Biochemist: The target is a Drosophila protein with an MD-2-related lipid-recognition domain. Its sequence is: MKWAIVLIVAQVVHHIAGEQAYVVSNEQLEPFEGDSETLVIFDNLKTIGRERAINGSFSFLGDMNNDDFKVSVELYSSPNNDGDFKRMVFDVPQTSICECFKKFYVQFVQPSVSDGETTNFPLVGEDTCPIPQGEYYIKSVLFNTQDWPEQVPRGMVKAIITFFTGGKNVGGFIMVVKIEDRQN

The starting design is a 71-residue minibinder: SKEENKEGLKLYYDFLMGYGKDKDKSKELYKVFKEKGKDNPFQAILAKNVKFFMNFQFDDDDVDDFFKQFE

The predicted pose of the binder on its target:
């Protein structure tokens, strides 16, 4: 009861001021390999410091184009922070890679990075595809949630990002974030 | 009211975890939150969130036309 009242008041105040009523912190970032071959390598992305900012690099071992590559995003919620994750209904089904970037990356990730400062990953737009084979850096990035929904499940959220070629998993990563009510 | 907002939050989580890909149920939920949101800012926030997820999930003209009736 008390948490619901506090959440309601905080949500209204922060919405008026243009801030989210919640804060997001990075809990876990785990790369995984493909089923038979791996074409995307996230092993050198880690969280660093007390803030657990995302830092390091990732690699594409081939040109990421819509004809050859798809991506999916699966979302899970653990509202009690107990590791009991339940599948959320909202997801990105296997979608051609540049369309997935336009839909998901632009909305949830791109506001958190600055081209030429915190990343060399291209600014996603109409003419972004293909994304060239190569190594891309991430310099001490925390999520900017300005474009996230105003009400999200509190607790932990797990995102599983999987890359595909020819319908086969070629690697990806798991990102777990903790979502908490903003403290005054 | 506090009871109204608790019920609204529960309906919103049921949408996120269960029936959010059901376009007709999603439309009905939006209508409920939009109406209650006339006098309740929290319900208005819930309406905006349902609209966000519907636009994310259903990229079609039917959904666009549905939201135009509330402008």
């Amino acid at each position: 009861m008390k948490w619901a009242i506090v959440l309601i008041v905080a949500q209204v105040v922060h919405h008026i001021a243009g801030e989210q009523a919640y804060v997001v912190s990075n809990e876990q970032l785990e790369p995984f390999e493909g089923d038979s071959e791996t074409l995307v390598i996230f092993d050198n992305l880690k969280t660093i410091g007390r803030e657990r900012a995302i830092n390091g690099s990732f690699s594409f071992l081939g040109d990421m184009n819509n004809d050859d590559f798809k991506v999916s995003v699966e979302l899970y919620s653990s509202p009690n922070n107990d590791g009991d994750f339940k599948r959320m209904v909202f997801d990105v089904p296997q979608t051609s890679i540049c369309e997935c970037f336009k839909k998901f990356y632009v909305q949830f990730v791109q506001p958190s990075v600055s081209d030429g400062e915190t990343t060399n990953f291209p600014l996603v737009g109409e003419d972004t595809c293909p994304i060239p084979q190569g190594e891309y850096y991430i310099k001490s990035v925390l999520f900017n949630t300005q474009d996230w929904p105003e009400q999200v499940p509190r607790g932990m959220v797990k995102a599983i990002i999987t890359f595909f070629t020819g319908g086969k998993n070629v690697g990806g990563f798991i990102m777990v974030v903790k979502i908490e009510d903003r403290q005054n | 009211s506090k009871e109204e907002n608790k019920e609204g939050l529960k309906l919103y989580y049921d949408f996120l975890m269960g029936y959010g890909k059901d376009k007709d149920k999603s439309k009905e939920l939006y209508k409920v939150f939009k109406e209650k949101g006339k006098d309740n800012p929290f319900q208005a926030i819930l309406a905006k969130n349902v609209k966000f997820f519907m636009n994310f999930q259903f990229d079609d003209d039917d959904v666009d036309d549905f939201f135009k009736q509330f402008e």

Where does it sit?

Structural biologist: Its first and third helices lie against a site that includes the target's loops around F90 and Q151 and a helix bearing F108. The structures and binding effects I describe all come from computational prediction, with none measured at the bench. Each step is compared with the incumbent, the best design so far.

Biochemist: Would the binder substitution Y13I make a stronger or a weaker candidate?

Structural biologist: Far weaker, the prediction says. Y13, in helix 1, hydrogen-bonds to the target's Q151 and rests against its P153. Isoleucine is shorter and has neither ring nor hydroxyl, and the variant cannot be placed reliably on the target. I infer that tyrosine's reach and shape matter, though this doesn't single out the hydrogen bond.

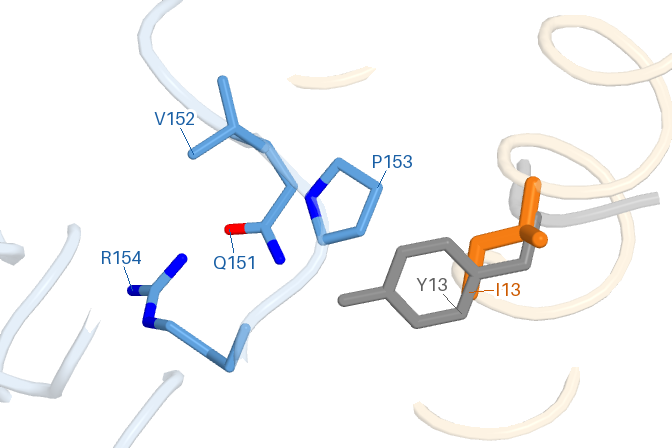
Y13I laid onto the incumbent's pose, with the old side chain gray, the new one orange, and target residues Q151, V152, P153 and R154 blue. Throughout, dashed lines are the polar contacts of just the one model drawn; the text goes by what most predictions agree on, which may be fewer bonds.

Biochemist: With F53I, is binding tightened or loosened?

Structural biologist: Loosened, by the look of the model. F53, in helix 3, lies against the target's F90 and P149. A flat ring suits both an aromatic neighbour and a proline, and branched isoleucine may be unable to span them. No dependable pose emerges.

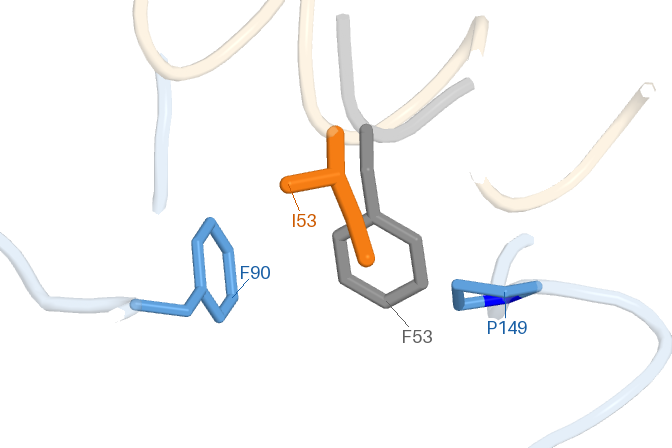
F53I beside target residues F90 and P149.

Biochemist: How would you classify N5L: affinity-enhancing, affinity-reducing or neutral?

Structural biologist: Strongly affinity-reducing, as computed. N5, early in helix 1, touches the target's I8. Leucine would seem a natural partner for that nonpolar residue, yet the variant's placement becomes uncertain. The contacts don't explain this loss.

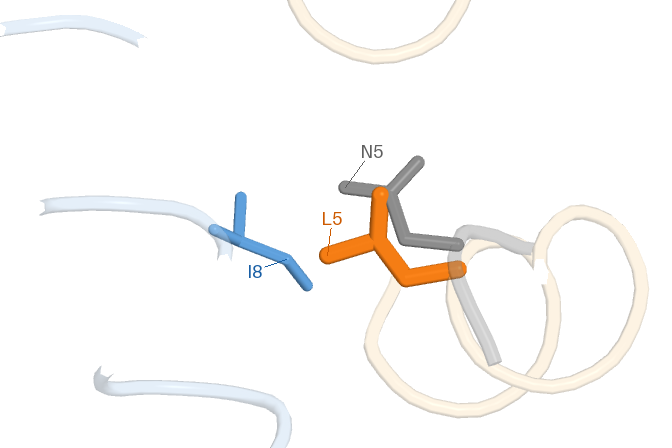
N5L superimposed on the incumbent's pose, with target residue I8.

Biochemist: True or false: F53M would boost affinity.

Structural biologist: False; predicted affinity falls sharply. Methionine is hydrophobic and fairly long, but it is flexible and offers no flat face to the target's F90 and P149. With no convincing complex here either, I suspect that greasiness alone is insufficient at this position.

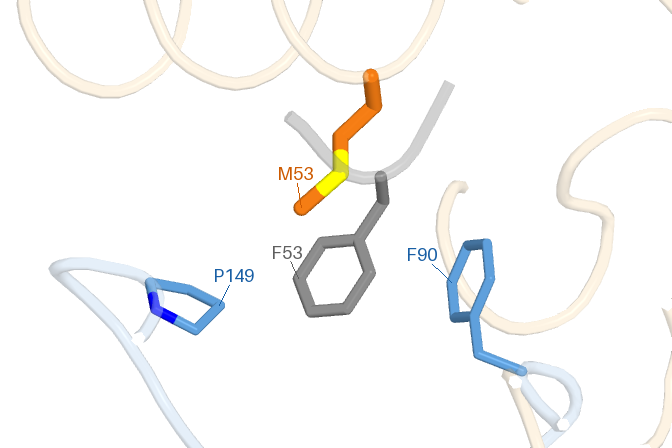
F53M with the target's F90 and P149.

Biochemist: Is the binder improved by G20W?

Structural biologist: It appears not; modelled binding worsens. G20 sits in the loop after helix 1 and only grazes the target's V89 and F90. With tryptophan there is no trustworthy pose. The bulky ring may crowd the interface, or the loop may need glycine's backbone freedom.

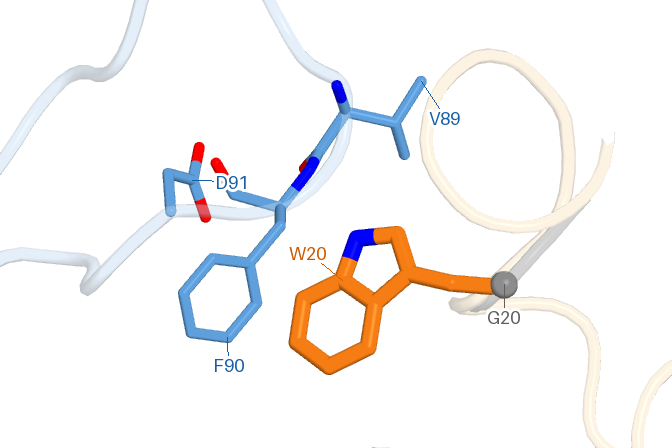
G20W near target residues V89, F90 and D91.

Biochemist: Could K2S strengthen the binder's hold?

Structural biologist: No, binding is expected to stay level. K2, at the start of helix 1, leans on the target's I5, which the shorter serine only brushes. That contact seems to contribute little, and the starting design remains the incumbent.

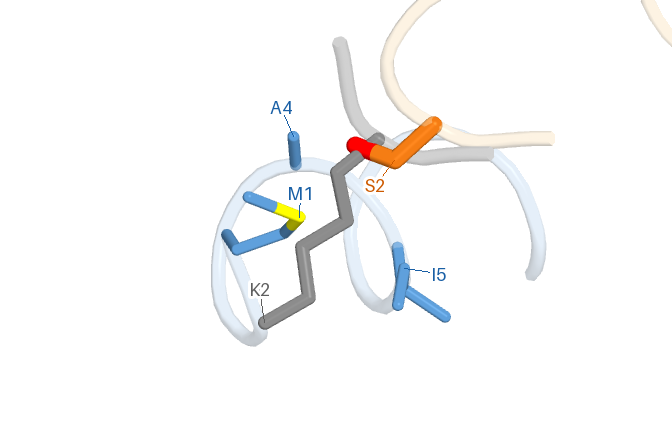
K2S with target residues M1, A4 and I5.

Biochemist: Would Y12F give a stronger or a weaker candidate?

Structural biologist: Much weaker, it seems from the model. Y12, in helix 1, lies against the target's Q151 and hydrogen-bonds to its backbone. Phenylalanine keeps the ring and removes only the hydroxyl, yet the binder no longer docks convincingly. That points to the hydrogen bond as an important anchor.

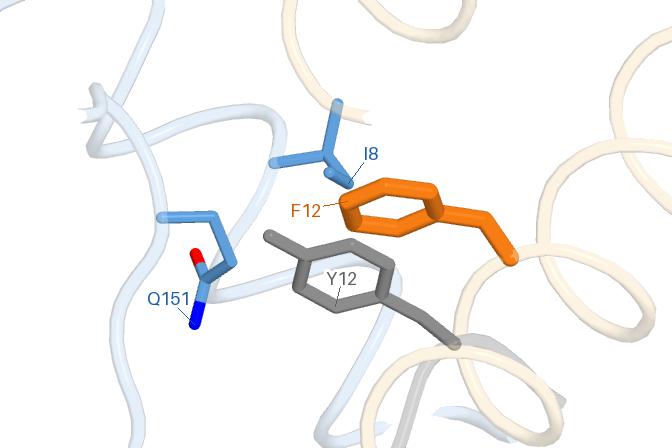
Y12F alongside the target's I8 and Q151.

Biochemist: Does F53L tighten or loosen binding?

Structural biologist: It loosens predicted binding greatly. Leucine is nonpolar, but smaller than phenylalanine and not planar, and no reliable arrangement replaces the packing against the target's F90 and P149. Together with isoleucine and methionine, it suggests that this spot needs a broad aromatic surface.

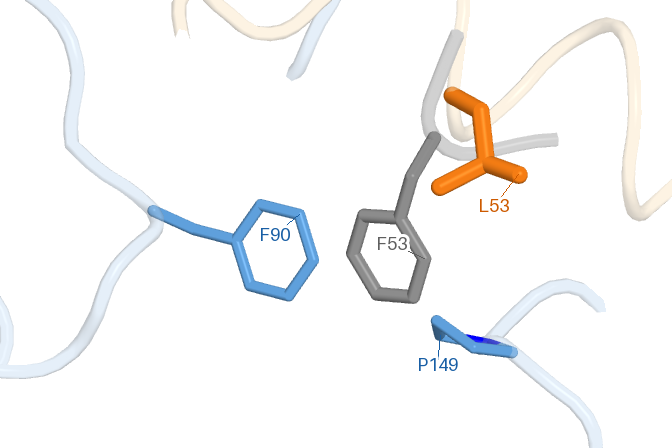
F53L next to target residues F90 and P149.

Biochemist: Is F15L affinity-enhancing, affinity-reducing or neutral?

Structural biologist: Affinity-reducing, according to the prediction. The binder's F15 meets the target's F90 from helix 1. The leucine variant has no well-defined pose to inspect, but losing the contact between aromatic rings is a plausible cause.

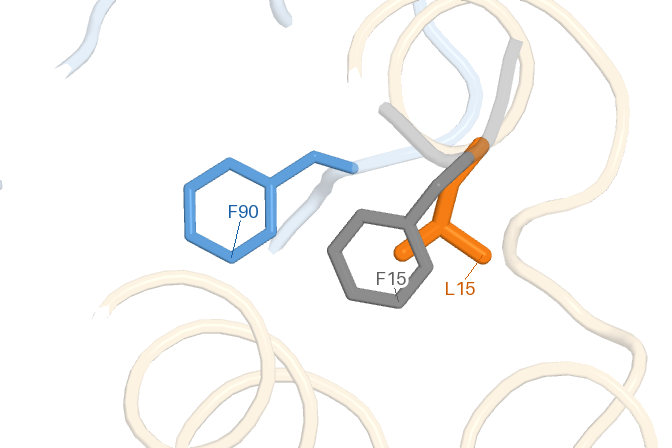
F15L with target residue F90.

Biochemist: True or false: I45T would raise affinity.

Structural biologist: False; computed affinity goes down. I45, in helix 3, nestles against the target's Q11, V12 and E150. Threonine keeps the branched shape but is smaller and more polar, and the docking becomes doubtful. It probably supplies too little nonpolar surface.

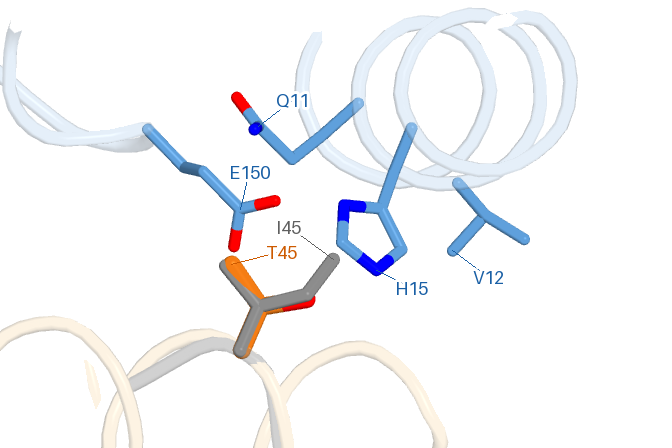
I45T laid onto the incumbent's pose, among target residues Q11, V12, H15 and E150.

Biochemist: Does Q57F improve the binder?

Structural biologist: Apparently not; predicted binding hardly changes. Q57, in helix 3, already touches the target's F90, and phenylalanine reaches V89 as well. Meanwhile, binder F42 loses its contact with target I8, and binder I45 with target Q11. The gain and losses may cancel. The substitution isn't kept.

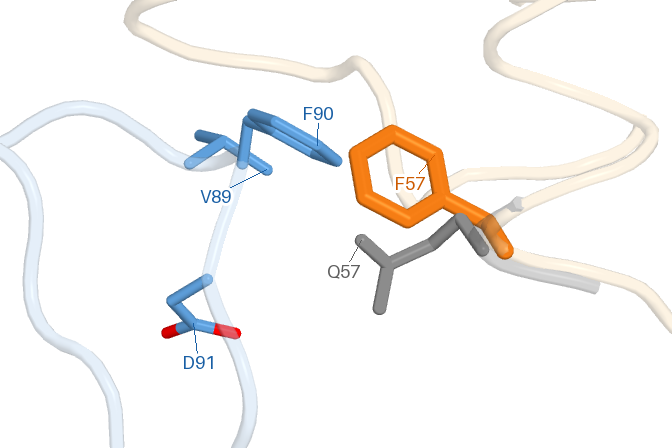
Q57F beside the target's V89, F90 and D91.

Biochemist: Could P41I boost binding?

Structural biologist: No, a steep drop is predicted. P41, in helix 3, makes only glancing contact with the target's V12, and the isoleucine variant cannot be positioned with any certainty. So slight a contact doesn't account for the drop. Perhaps proline's constrained backbone helps set the local shape.

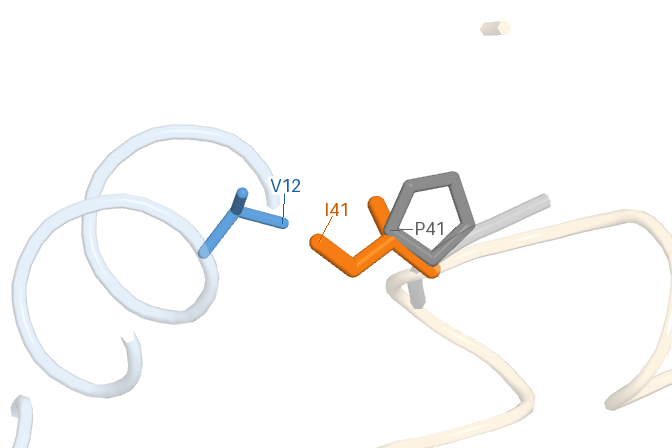
P41I overlaid on the incumbent's pose, with target residue V12.

Biochemist: Would the N49A variant be a stronger or a weaker candidate?

Structural biologist: Far stronger, the prediction says, and it becomes the incumbent. N49, in helix 3, hydrogen-bonds to the backbone of the target's E150 and presses against Q151. Alanine gives up that bond and scarcely reaches Q151, and the binder's Y13 also loses its hydrogen bond to Q151. Lost contacts don't explain a gain. Possibly the small side chain lets the target's loop settle more comfortably, or alanine's preference for helices steadies the binder.

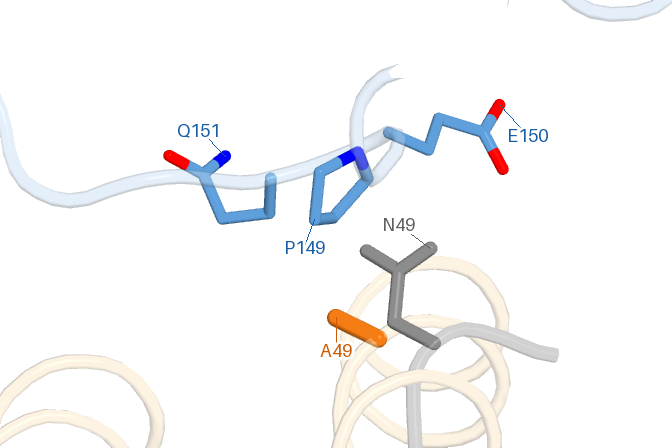
N49A with target residues P149, E150 and Q151.

Biochemist: With F53W added to N49A, is binding tightened or loosened?

Structural biologist: Tightened, by the look of the model. Tryptophan preserves phenylalanine's contacts with the target's F90 and P149 and extends to F108. Its larger ring system appears to fill this hydrophobic patch better, which fits the poorer showing of the nonaromatic replacements. The incumbent now carries N49A and F53W.

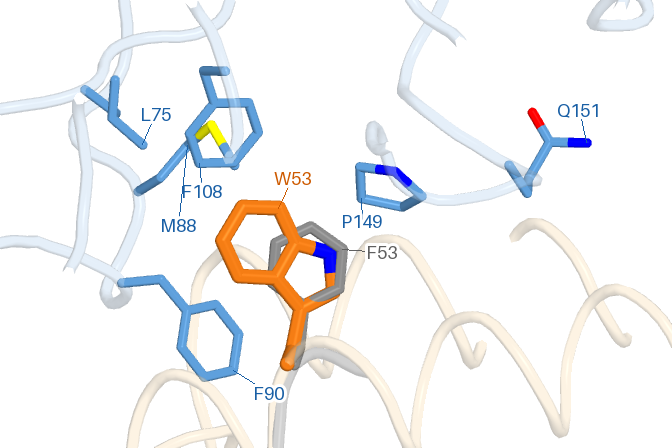
F53W among target residues L75, M88, F90, F108, P149 and Q151.

Biochemist: Would you class F52H as affinity-enhancing, affinity-reducing or neutral?

Structural biologist: Strongly affinity-reducing, as modelled. F52, in helix 3, lies against the target's Q107, F108 and P149. Histidine keeps Q107 and P149, adds W148, and hydrogen-bonds to Q107 and the backbone of D147, but loses F108. Elsewhere, binder A49 gains contact with target Q151 and binder W53 with target M88, while binder Y13 loses its hold on target S77 and P153. The new polar bonds, which come at the cost of shedding water, seem a poor exchange for the lost packing.

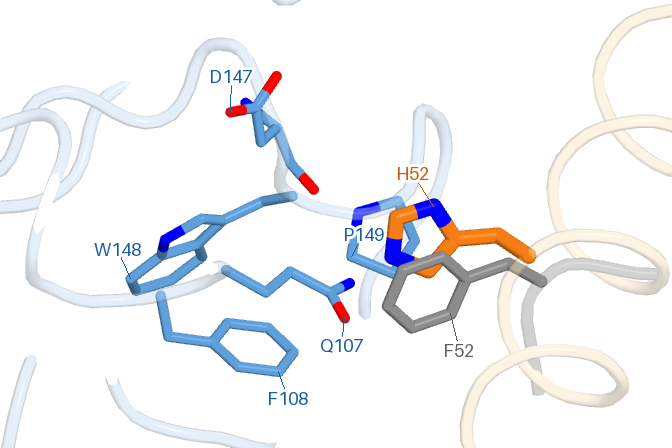
F52H with the target's Q107, F108, D147, W148 and P149.

Biochemist: True or false: F56V would increase affinity.

Structural biologist: False; expected affinity falls a long way. In the incumbent, F56 of helix 3 rests against the target's K103 and F108, with a backbone hydrogen bond to K103. Valine touches the target's F104 instead. Binder W53 trades target F108 and P149 for L75, and binder Y13 loses its packing against target S77. A new salt bridge from binder D59 to target K103 doesn't compensate. The large ring probably helps seat its neighbours too.

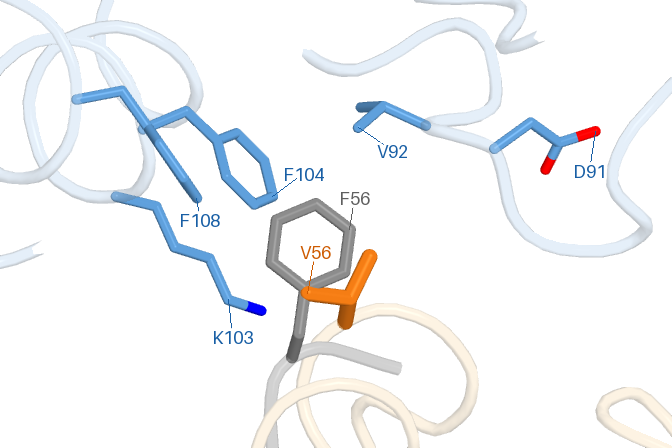
F56V near target residues D91, V92, K103, F104 and F108.

Biochemist: Is the binder improved by Y30F?

Structural biologist: It appears not; computed binding is about the same. This position in helix 2 has no consistent contact with the target, with or without the hydroxyl. Binder Y13 loses its hydrogen bond and packing with target S77, which suggests those alone are dispensable. The incumbent stands.

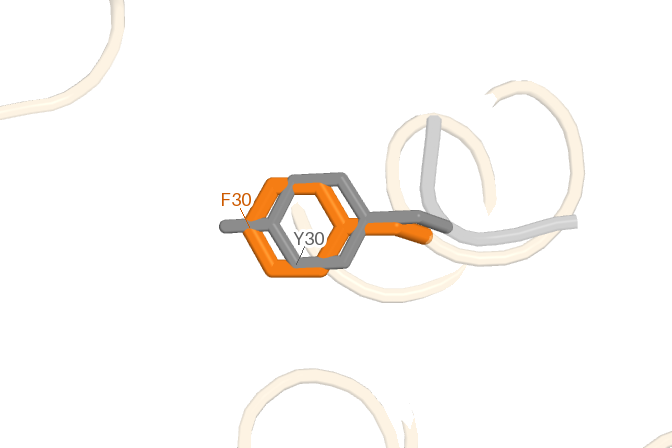
Y30F, with no target residue near enough to be drawn.

Biochemist: Could K68A strengthen binding?

Structural biologist: No, predicted binding stays level. In helix 4, neither the lysine nor the alanine keeps in touch with the target, so removing the charge presumably matters little to the interface. It isn't carried forward.

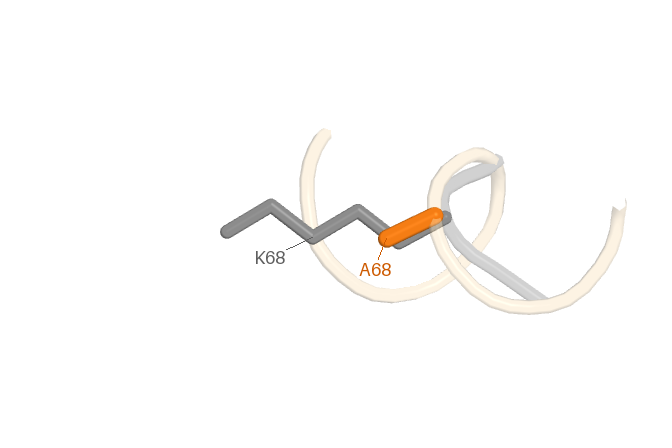
K68A, with no target residue within drawing range.

Biochemist: Which design comes out best overall?

Structural biologist: The one with N49A and F53W, which is predicted to bind far better than the start and has a confidently modelled interface. Its sequence is: SKEENKEGLKLYYDFLMGYGKDKDKSKELYKVFKEKGKDNPFQAILAKAVKFWMNFQFDDDDVDDFFKQFE

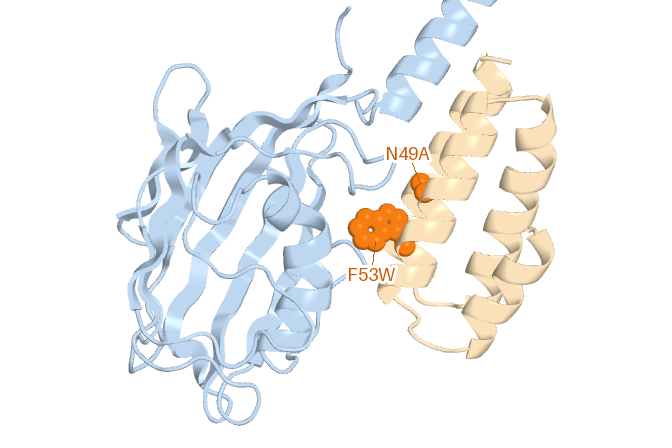
The whole final complex, with the target pale blue, the binder pale orange, and the side chains changed by N49A and F53W as orange spheres.

Biochemist: So what does this target want from a binder?

Structural biologist: The predictions favor large aromatic side chains on helix 3, facing the target's F90, F108 and P149: phenylalanine at binder positions 52 and 56, and tryptophan at 53. Beside the target's E150 and Q151, they favor small alanine over asparagine at 49. Isoleucine at 45, proline at 41, glycine at 20 and asparagine at 5 are worth keeping, though the reasons are less certain.

On helix 1, they favor Y12 with its hydroxyl bonded to the backbone of target Q151, Y13 against target P153, and F15 against target F90. Binder L16 makes a backbone hydrogen bond with target V89, and binder K21 and K48 form salt bridges with target D91 and E150 respectively, but no step tests those.

The substitutions at 2, 30, 57 and 68 offer no predicted gain. What the predictions chiefly disfavor is replacing interface rings with nonaromatic side chains, removing the hydroxyl at 12, adding bulk at 20, or making 45 or 52 more polar, even when new hydrogen bonds appear.